User: The target is YubB ferredoxin-like domain-containing protein: MCVVNLRRLKMPNHTDNRVILSHDDSQQIDKIYNVMNTGDAELCNYLIPEPRDDADEPMSGWYDWRLDNWGTKWDIYNATCERMDANTLVMSFDTAWSPPIPVYDKLVDMGFEVNARYLDEGWMFIGEYVDGDDWSSVEVESVVEDYPDLDLEFGISDRIAEYAEENKDD

The starting binder is a nanobody: QVQLVESGGGLVQPGGSLRLSCAASRSLSDALEVGWYRQAPGKERESVASHITGYPPYYADSVKGRFTISRDNAKNTVYLQMNSLKPEDTAVYYCTTFYRDRRGESWGQGTQVTVSS

Here is the predicted structure of the unmutated complex.
Amino acid sequence: MCVVNLRRLKMPNHTDNRVILSHDDSQQIDKIYNVMNTGDAELCNYLIPEPRDDADEPMSGWYDWRLDNWGTKWDIYNATCERMDANTLVMSFDTAWSPPIPVYDKLVDMGFEVNARYLDEGWMFIGEYVDGDDWSSVEVESVVEDYPDLDLEFGISDRIAEYAEENKDD
Amino acid sequence: QVQLVESGGGLVQPGGSLRLSCAASRSLSDALEVGWYRQAPGKERESVASHITGYPPYYADSVKGRFTISRDNAKNTVYLQMNSLKPEDTAVYYCTTFYRDRRGESWGQGTQVTVSS
Repeated sequence: MCVVNLRRLKMPNHTDNRVILSHDDSQQIDKIYNVMNTGDAELCNYLIPEPRDDADEPMSGWYDWRLDNWGTKWDIYNATCERMDANTLVMSFDTAWSPPIPVYDKLVDMGFEVNARYLDEGWMFIGEYVDGDDWSSVEVESVVEDYPDLDLEFGISDRIAEYAEENKDD
Repeated sequence: QVQLVESGGGLVQPGGSLRLSCAASRSLSDALEVGWYRQAPGKERESVASHITGYPPYYADSVKGRFTISRDNAKNTVYLQMNSLKPEDTAVYYCTTFYRDRRGESWGQGTQVTVSS
């Protein structure tokens, strides 16, 4: 029986998002790249702008609006973005609790190809979004056998082995 | 590393009040979010109240009008005032702070709130 998920005792959690983004029009890639390389990138707000009142203040109900429209309550953070070629970005960022599935849907609607892999820091879920198809599992350890690409991406089997080794002699 | 010390939980009758406190070792003004979460036995965790700088406080529908989040930056402390308590509010309550760096992630041991006659 695996005890690797000691992080499930930790609340609250960050979700690690790793995204490969492609578009046939390199100018569309340019726009995302520029957003991601501005300090404190606000990708969610760029793609799906949050409503503001006449005084440029957040609206009442902002929290539920963000969950409904971004899938997460904060914009992205700890972001990196590397351009692989004129038509492809490799991005990484955190979101609060959950992946920003509606933002991925927006990118697909804009003609992007989106492959996003995500892992909850506490191992409450792991998943993959491919061009509108979102799959996830609450049994993170099962990807070692069933989804080797996710295991490789996030090092699930490596982490399990490290935990077992750290606890074997004591 | 951020340390959080929660206090103020206990046993209270339905309709009663409690005030939870959470003292933080790192400046709350630097936090992306401060908040309160709860987990009842056998249930998933849920956000109860939170504050993100520049936004009105968030409250879960189940506690709106009964609970109030506040903070005192001089004391580096966040509070949850809980009024009109119901048995459904029985849970372990956790104070949380979120910072952009992962080293700032923190939660405490929690404080038990039990609402029972």

How does it sit on the target?

Reply: All structures and outcomes here are computed predictions, and real binding may differ. Numbering is sequential along each chain, not by an antibody scheme.

In CDR1, Glu33 forms a salt bridge with target Lys73. CDR2 covers target Trp62, with binder Tyr55 hydrogen-bonding to the target's Glu50, Arg52 and Arg66. In CDR3, Phe98 rests against target Trp74, while framework Tyr37 and Trp107 meet target Met11.

User: Binder Ile52 touches target Trp62 and Trp74, while Arg103 has no steady partner. How does changing isoleucine 52 to leucine and arginine 103 to tyrosine alter the interaction?

Reply: The predicted interaction is enhanced, and this candidate becomes the parent sequence. Leu52 keeps only target Trp62, and Tyr103 grazes target Asn78. The pose shifts, loosening some contacts but bringing binder Glu105 to target Lys73 and Trp74, and binder Trp107 to target Trp97. That reseating may explain the gain.

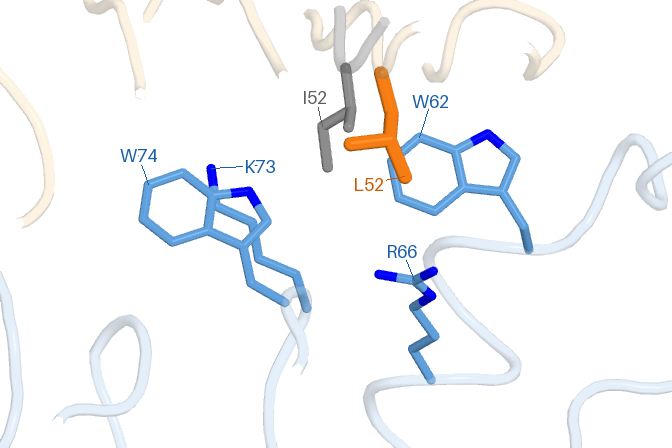
Isoleucine 52 to leucine, with the old side chain gray, the new one orange, and target Trp62, Arg66, Lys73 and Trp74 blue. Only one of the repeated predictions is pictured each time, with dashes for its possible hydrogen bonds; the text goes by what most predictions agree on, which may be fewer bonds.

User: Binder Tyr55 hydrogen-bonds to target Glu50 and Arg66, and Tyr58 lies against target Trp62 and Tyr63. Does changing tyrosine 55 to tryptophan and tyrosine 58 to threonine cost anything?

Reply: Yes, much of the predicted binding is lost, and no reliable pose emerges. Tryptophan lacks tyrosine's hydroxyl and threonine lacks its ring, so either edit could be responsible.

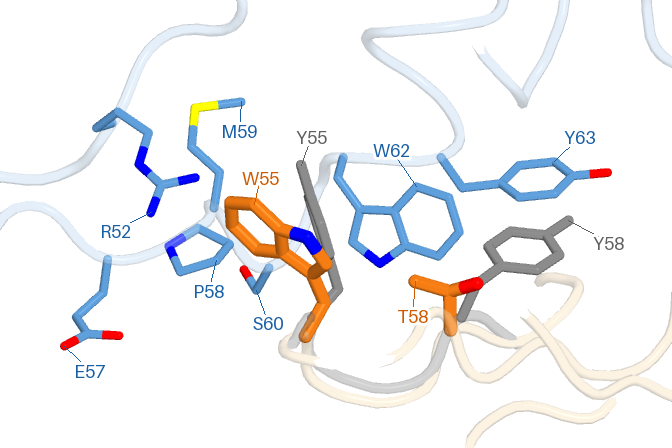
Tyrosine 55 to tryptophan and tyrosine 58 to threonine, overlaid on the parent pose near target Pro58, Trp62 and Tyr63.

User: Binder Tyr55 also rests on target Pro58 and Trp62, while Arg102 skims target Asn78. Would tyrosine 55 to phenylalanine and arginine 102 to lysine disrupt binding?

Reply: Yes, modelled binding is badly disrupted, with no dependable placement. Lysine preserves the charge at a marginal contact, so suspicion falls on the missing tyrosine hydroxyl.

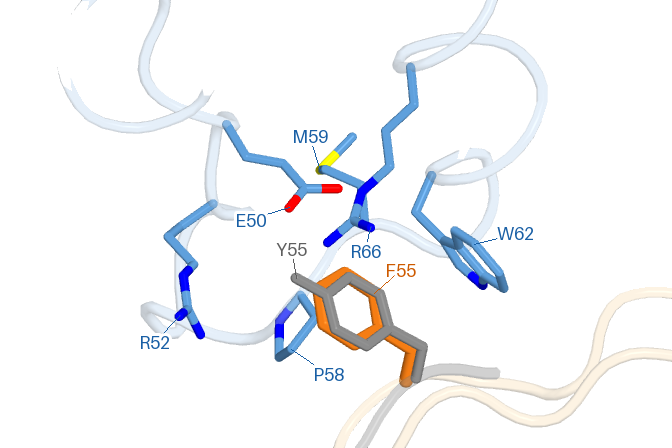
Tyrosine 55 to phenylalanine, near target Glu50, Trp62 and Arg66.

User: Binder Glu33 pairs with target Lys73 and hydrogen-bonds to target Trp74, while Tyr55 holds target Glu50 and Arg66. What is the impact of glutamate 33 to tyrosine with tyrosine 55 to phenylalanine?

Reply: Expected binding strength decreases sharply, and the pose is uncertain. Removing both a charge and a hydroxyl probably weakens two polar anchors at once.

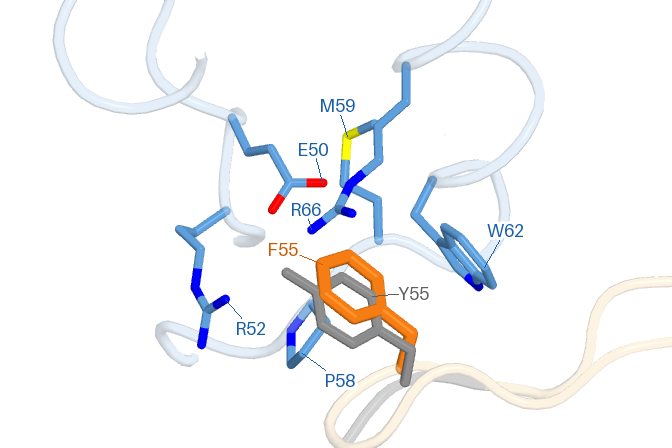
Tyrosine 55 to phenylalanine, overlaid on the parent pose near target Glu50 and Arg66.

User: With binder Glu33 on target Lys73 and Trp74, and Arg102 beside target Asn78, is glutamate 33 to aspartate plus arginine 102 to glutamate an upgrade?

Reply: Yes, it is a large predicted upgrade, and both edits enter the parent sequence. Asp33 keeps the salt bridge and hydrogen bond, while Glu102 only brushes target Asn78. Binder Ser50 now meets target Trp62, and binder Glu105 loses its bridge to target Lys73. The shorter acid may fit more snugly, or the charge reversal may help.

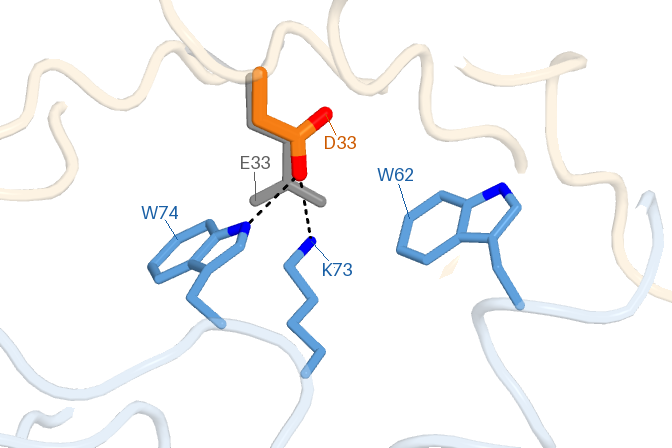
Glutamate 33 to aspartate, near target Trp62, Lys73 and Trp74.

User: Binder Asp33 now bridges to target Lys73, and Tyr55 still bonds to target Glu50 and Arg66. Is there a cost to aspartate 33 to phenylalanine with tyrosine 55 to isoleucine?

Reply: Yes, predicted binding falls steeply, leaving no convincing pose. Neither hydrophobic replacement can make those polar bonds, which is the likely cause.

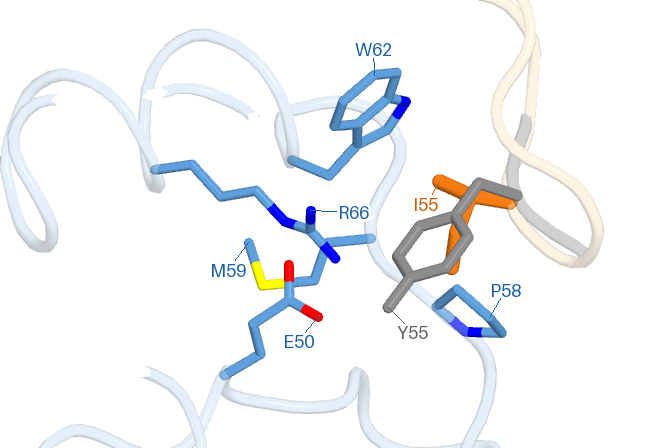
Tyrosine 55 to isoleucine, overlaid on the parent pose near target Glu50, Trp62 and Arg66.

User: Binder Ser50 touches target Trp62, and Phe98 sits against target Trp74 and Tyr77. Would serine 50 to leucine and phenylalanine 98 to histidine disrupt binding?

Reply: Yes, severe disruption is predicted. Leu50 reaches target Trp62 and Tyr63, and His98 keeps both aromatic neighbours. Binder Glu105 regains its salt bridge, but binder Arg100 loses its hydrogen bonds to the target backbone. Leucine may crowd the interface, or histidine may be too polar for that patch.

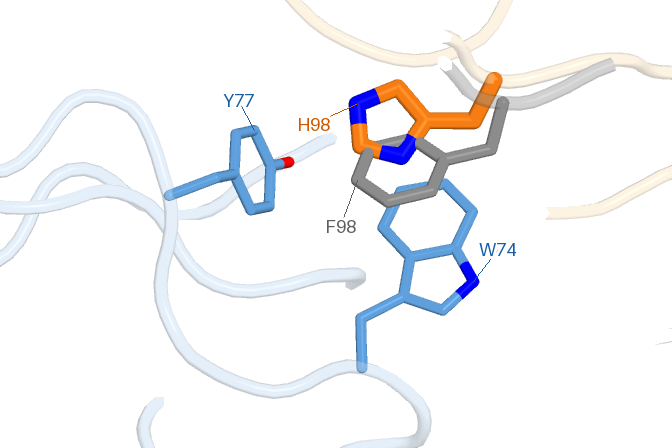
Phenylalanine 98 to histidine, beside target Trp74 and Tyr77.

User: Binder Pro56 lies along target Pro58, Met59 and Ser60. Binder Arg100 touches target Asp40 and bonds to the backbone of target Ala41 and Ile76. What do proline 56 to leucine and arginine 100 to tyrosine do?

Reply: Computed binding strength decreases greatly. Leu56 gains a backbone hydrogen bond with target Met59, but Tyr100 hardly reaches target Asp40 and Ile76. Losing arginine's hydrogen bonds or proline's rigidity may outweigh the new bond.

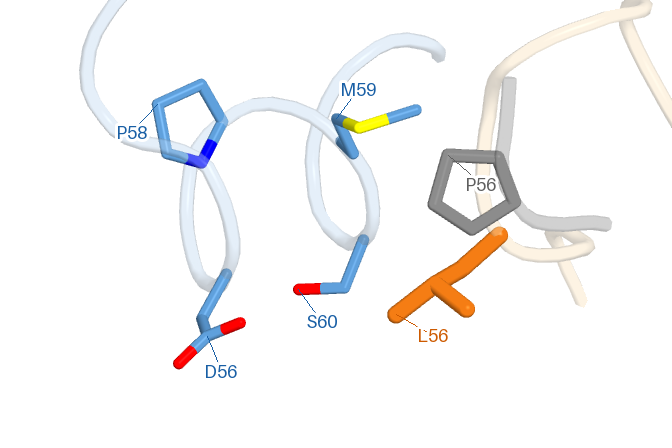
Proline 56 to leucine, near target Pro58, Met59 and Ser60.

User: Binder Ser50 meets target Trp62, and Arg100 holds the target backbone. Is serine 50 to glycine with arginine 100 to serine an upgrade?

Reply: No, it is a major predicted downgrade. Gly50 makes no lasting contact, and Ser100 merely grazes target Asn78. Both seem too small to reach the former partners.

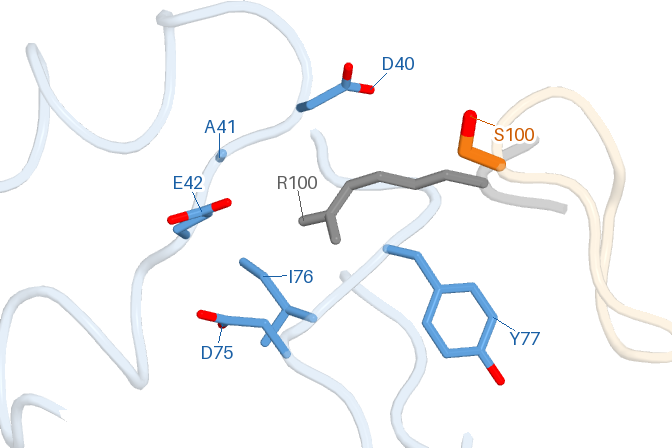
Arginine 100 to serine, near target Asp40, Ala41 and Ile76.

User: Neither binder Leu32 nor Thr53 steadily touches the target now. How do leucine 32 to glutamate and threonine 53 to serine alter the interaction?

Reply: The modelled interaction is enhanced, making this the parent sequence. Neither new residue has a steady target contact, and binder Arg100 loses its bond to target Ala41. The contacts do not explain the gain.

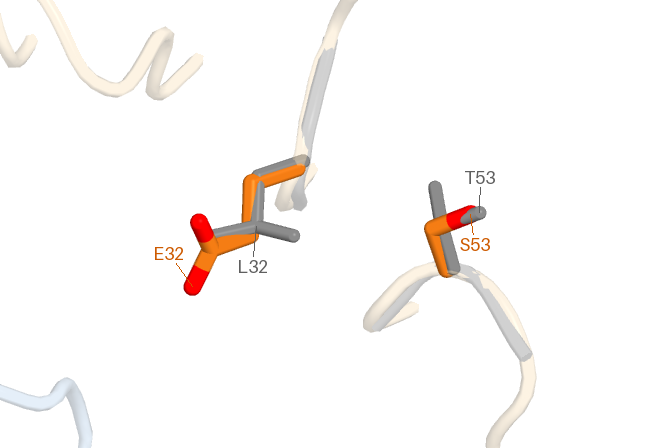
Leucine 32 to glutamate and threonine 53 to serine, with no target residue close enough to draw.

User: Binder Pro56 lines the target's Pro58 to Ser60 loop, and Phe98 meets target Trp74 and Tyr77. Do proline 56 to serine and phenylalanine 98 to tryptophan cost anything?

Reply: Yes, predicted binding weakens. Trp98 keeps both partners, while Ser56 retains the backbone hydrogen bond to target Trp62 but gives up the loop packing, plausibly causing the decline.

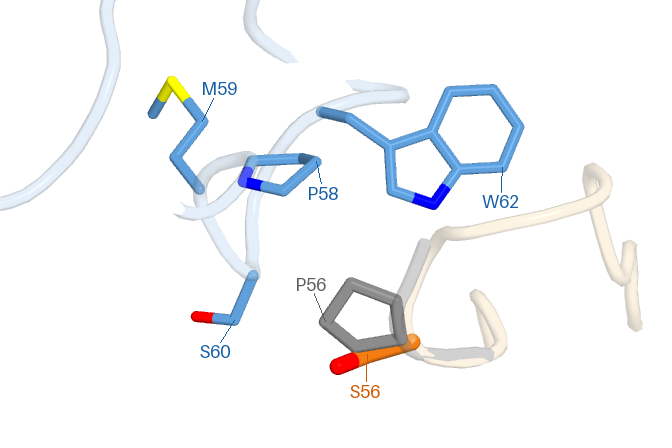
Proline 56 to serine, near target Pro58, Met59, Ser60 and Trp62.

User: Binder Tyr58 covers target Trp62 and Tyr63, as Phe98 does target Trp74 and Tyr77. Would tyrosine 58 to leucine and phenylalanine 98 to tyrosine disrupt binding?

Reply: Yes, heavy disruption is expected, and the candidate cannot be placed reliably. Losing the ring at binder position 58 may be the cause, though the added hydroxyl at 98 could contribute.

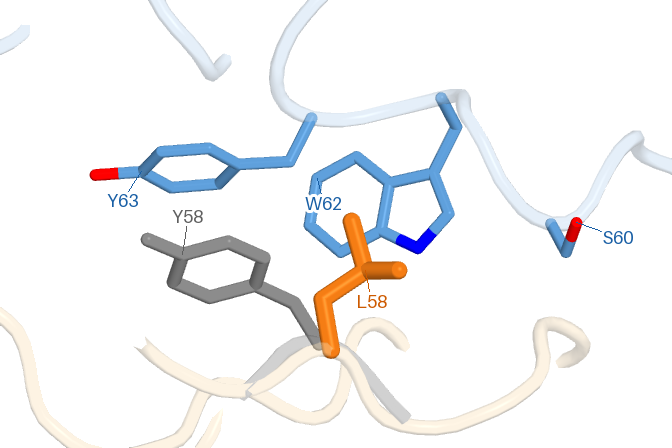
Tyrosine 58 to leucine, overlaid on the parent pose near target Trp62 and Tyr63.

User: Binder Leu52 rests on target Trp62, and Gly54 skims target Pro58. What is the impact of leucine 52 to valine and glycine 54 to glutamine?

Reply: Predicted binding strength decreases. Both positions keep their contacts, but binder Ser50 leaves target Trp62 and binder Pro56 leaves target Met59. Valine's branching or the loss of glycine's flexibility may distort CDR2.

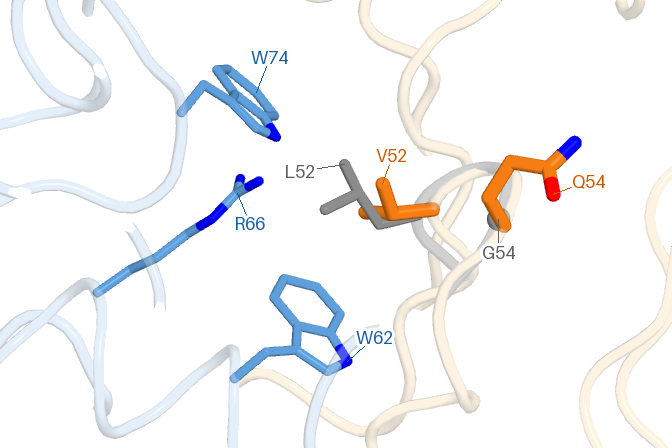
Leucine 52 to valine and glycine 54 to glutamine, with target Trp62, Arg66 and Trp74.

User: Binder Leu52 touches target Trp62, while Arg100 now meets target Asp40, Asp75 and the Ile76 backbone. Is leucine 52 to arginine with arginine 100 to phenylalanine an upgrade?

Reply: No, it is a steep computed downgrade without a trustworthy pose. A charge beside the target's tryptophan and a nonpolar ring among its acids may both be mismatched.

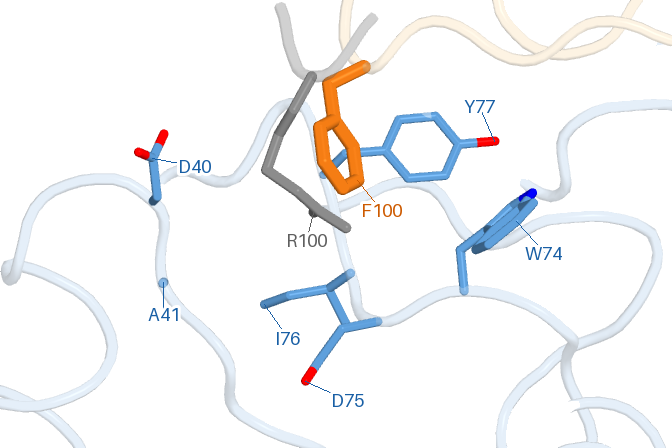
Arginine 100 to phenylalanine, overlaid on the parent pose near target Asp40, Asp75 and Ile76.

User: Binder Pro56 follows the target loop around Met59, and Tyr58 contacts target Trp62 and Tyr63. How do proline 56 to isoleucine and tyrosine 58 to isoleucine alter the interaction?

Reply: The predicted interaction is greatly diminished, and no clear pose forms. Hydrophobic bulk alone apparently cannot replace the shapes of these rings.

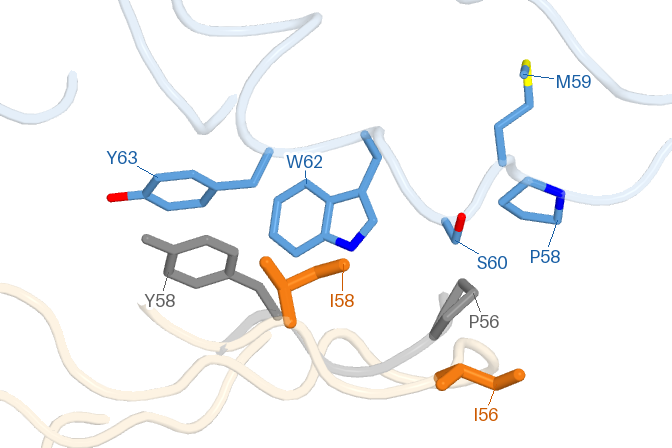
Proline 56 to isoleucine and tyrosine 58 to isoleucine, overlaid on the parent pose near target Met59, Trp62 and Tyr63.

User: Which design comes out best?

Reply: It carries Glu32, Asp33, Leu52, Ser53, Glu102 and Tyr103. It is predicted to bind far better than the start, with moderate confidence in its interface.

Its sequence is: QVQLVESGGGLVQPGGSLRLSCAASRSLSDAEDVGWYRQAPGKERESVASHLSGYPPYYADSVKGRFTISRDNAKNTVYLQMNSLKPEDTAVYYCTTFYRDEYGESWGQGTQVTVSS

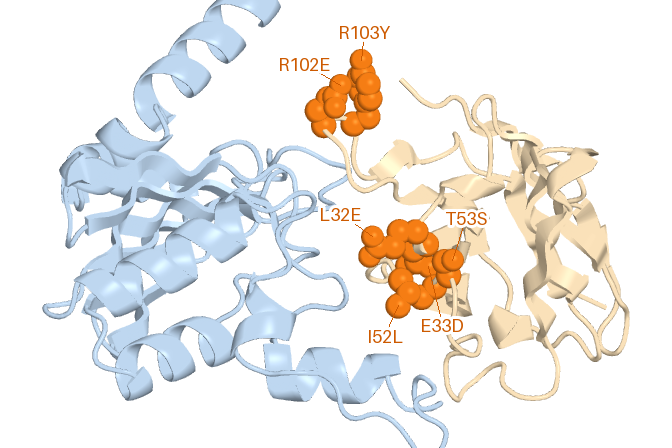
The final complex, with the target pale blue, the binder pale orange and side chains that differ from the start as orange spheres.

User: What does this target want from a binder?

Reply: The edits come in pairs, so individual preferences are inferred. The predictions favor an acid at binder position 33, aspartate in the best design, for target Lys73 and Trp74. They also favor tyrosine at 55 for target Glu50 and Arg66, and arginine at 100 for the target backbone at Ile76.

Around target Trp62, they favor the binder's small Ser50, aliphatic Leu52, rigid Pro56 and aromatic Tyr58. Binder Phe98 covers target Trp74 and Tyr77, while the unedited framework residues Tyr37 and Trp107 meet target Trp97. The predictions disfavor stripping the polar anchors, replacing the CDR2 rings, or resizing the side chains that fit against target Trp62.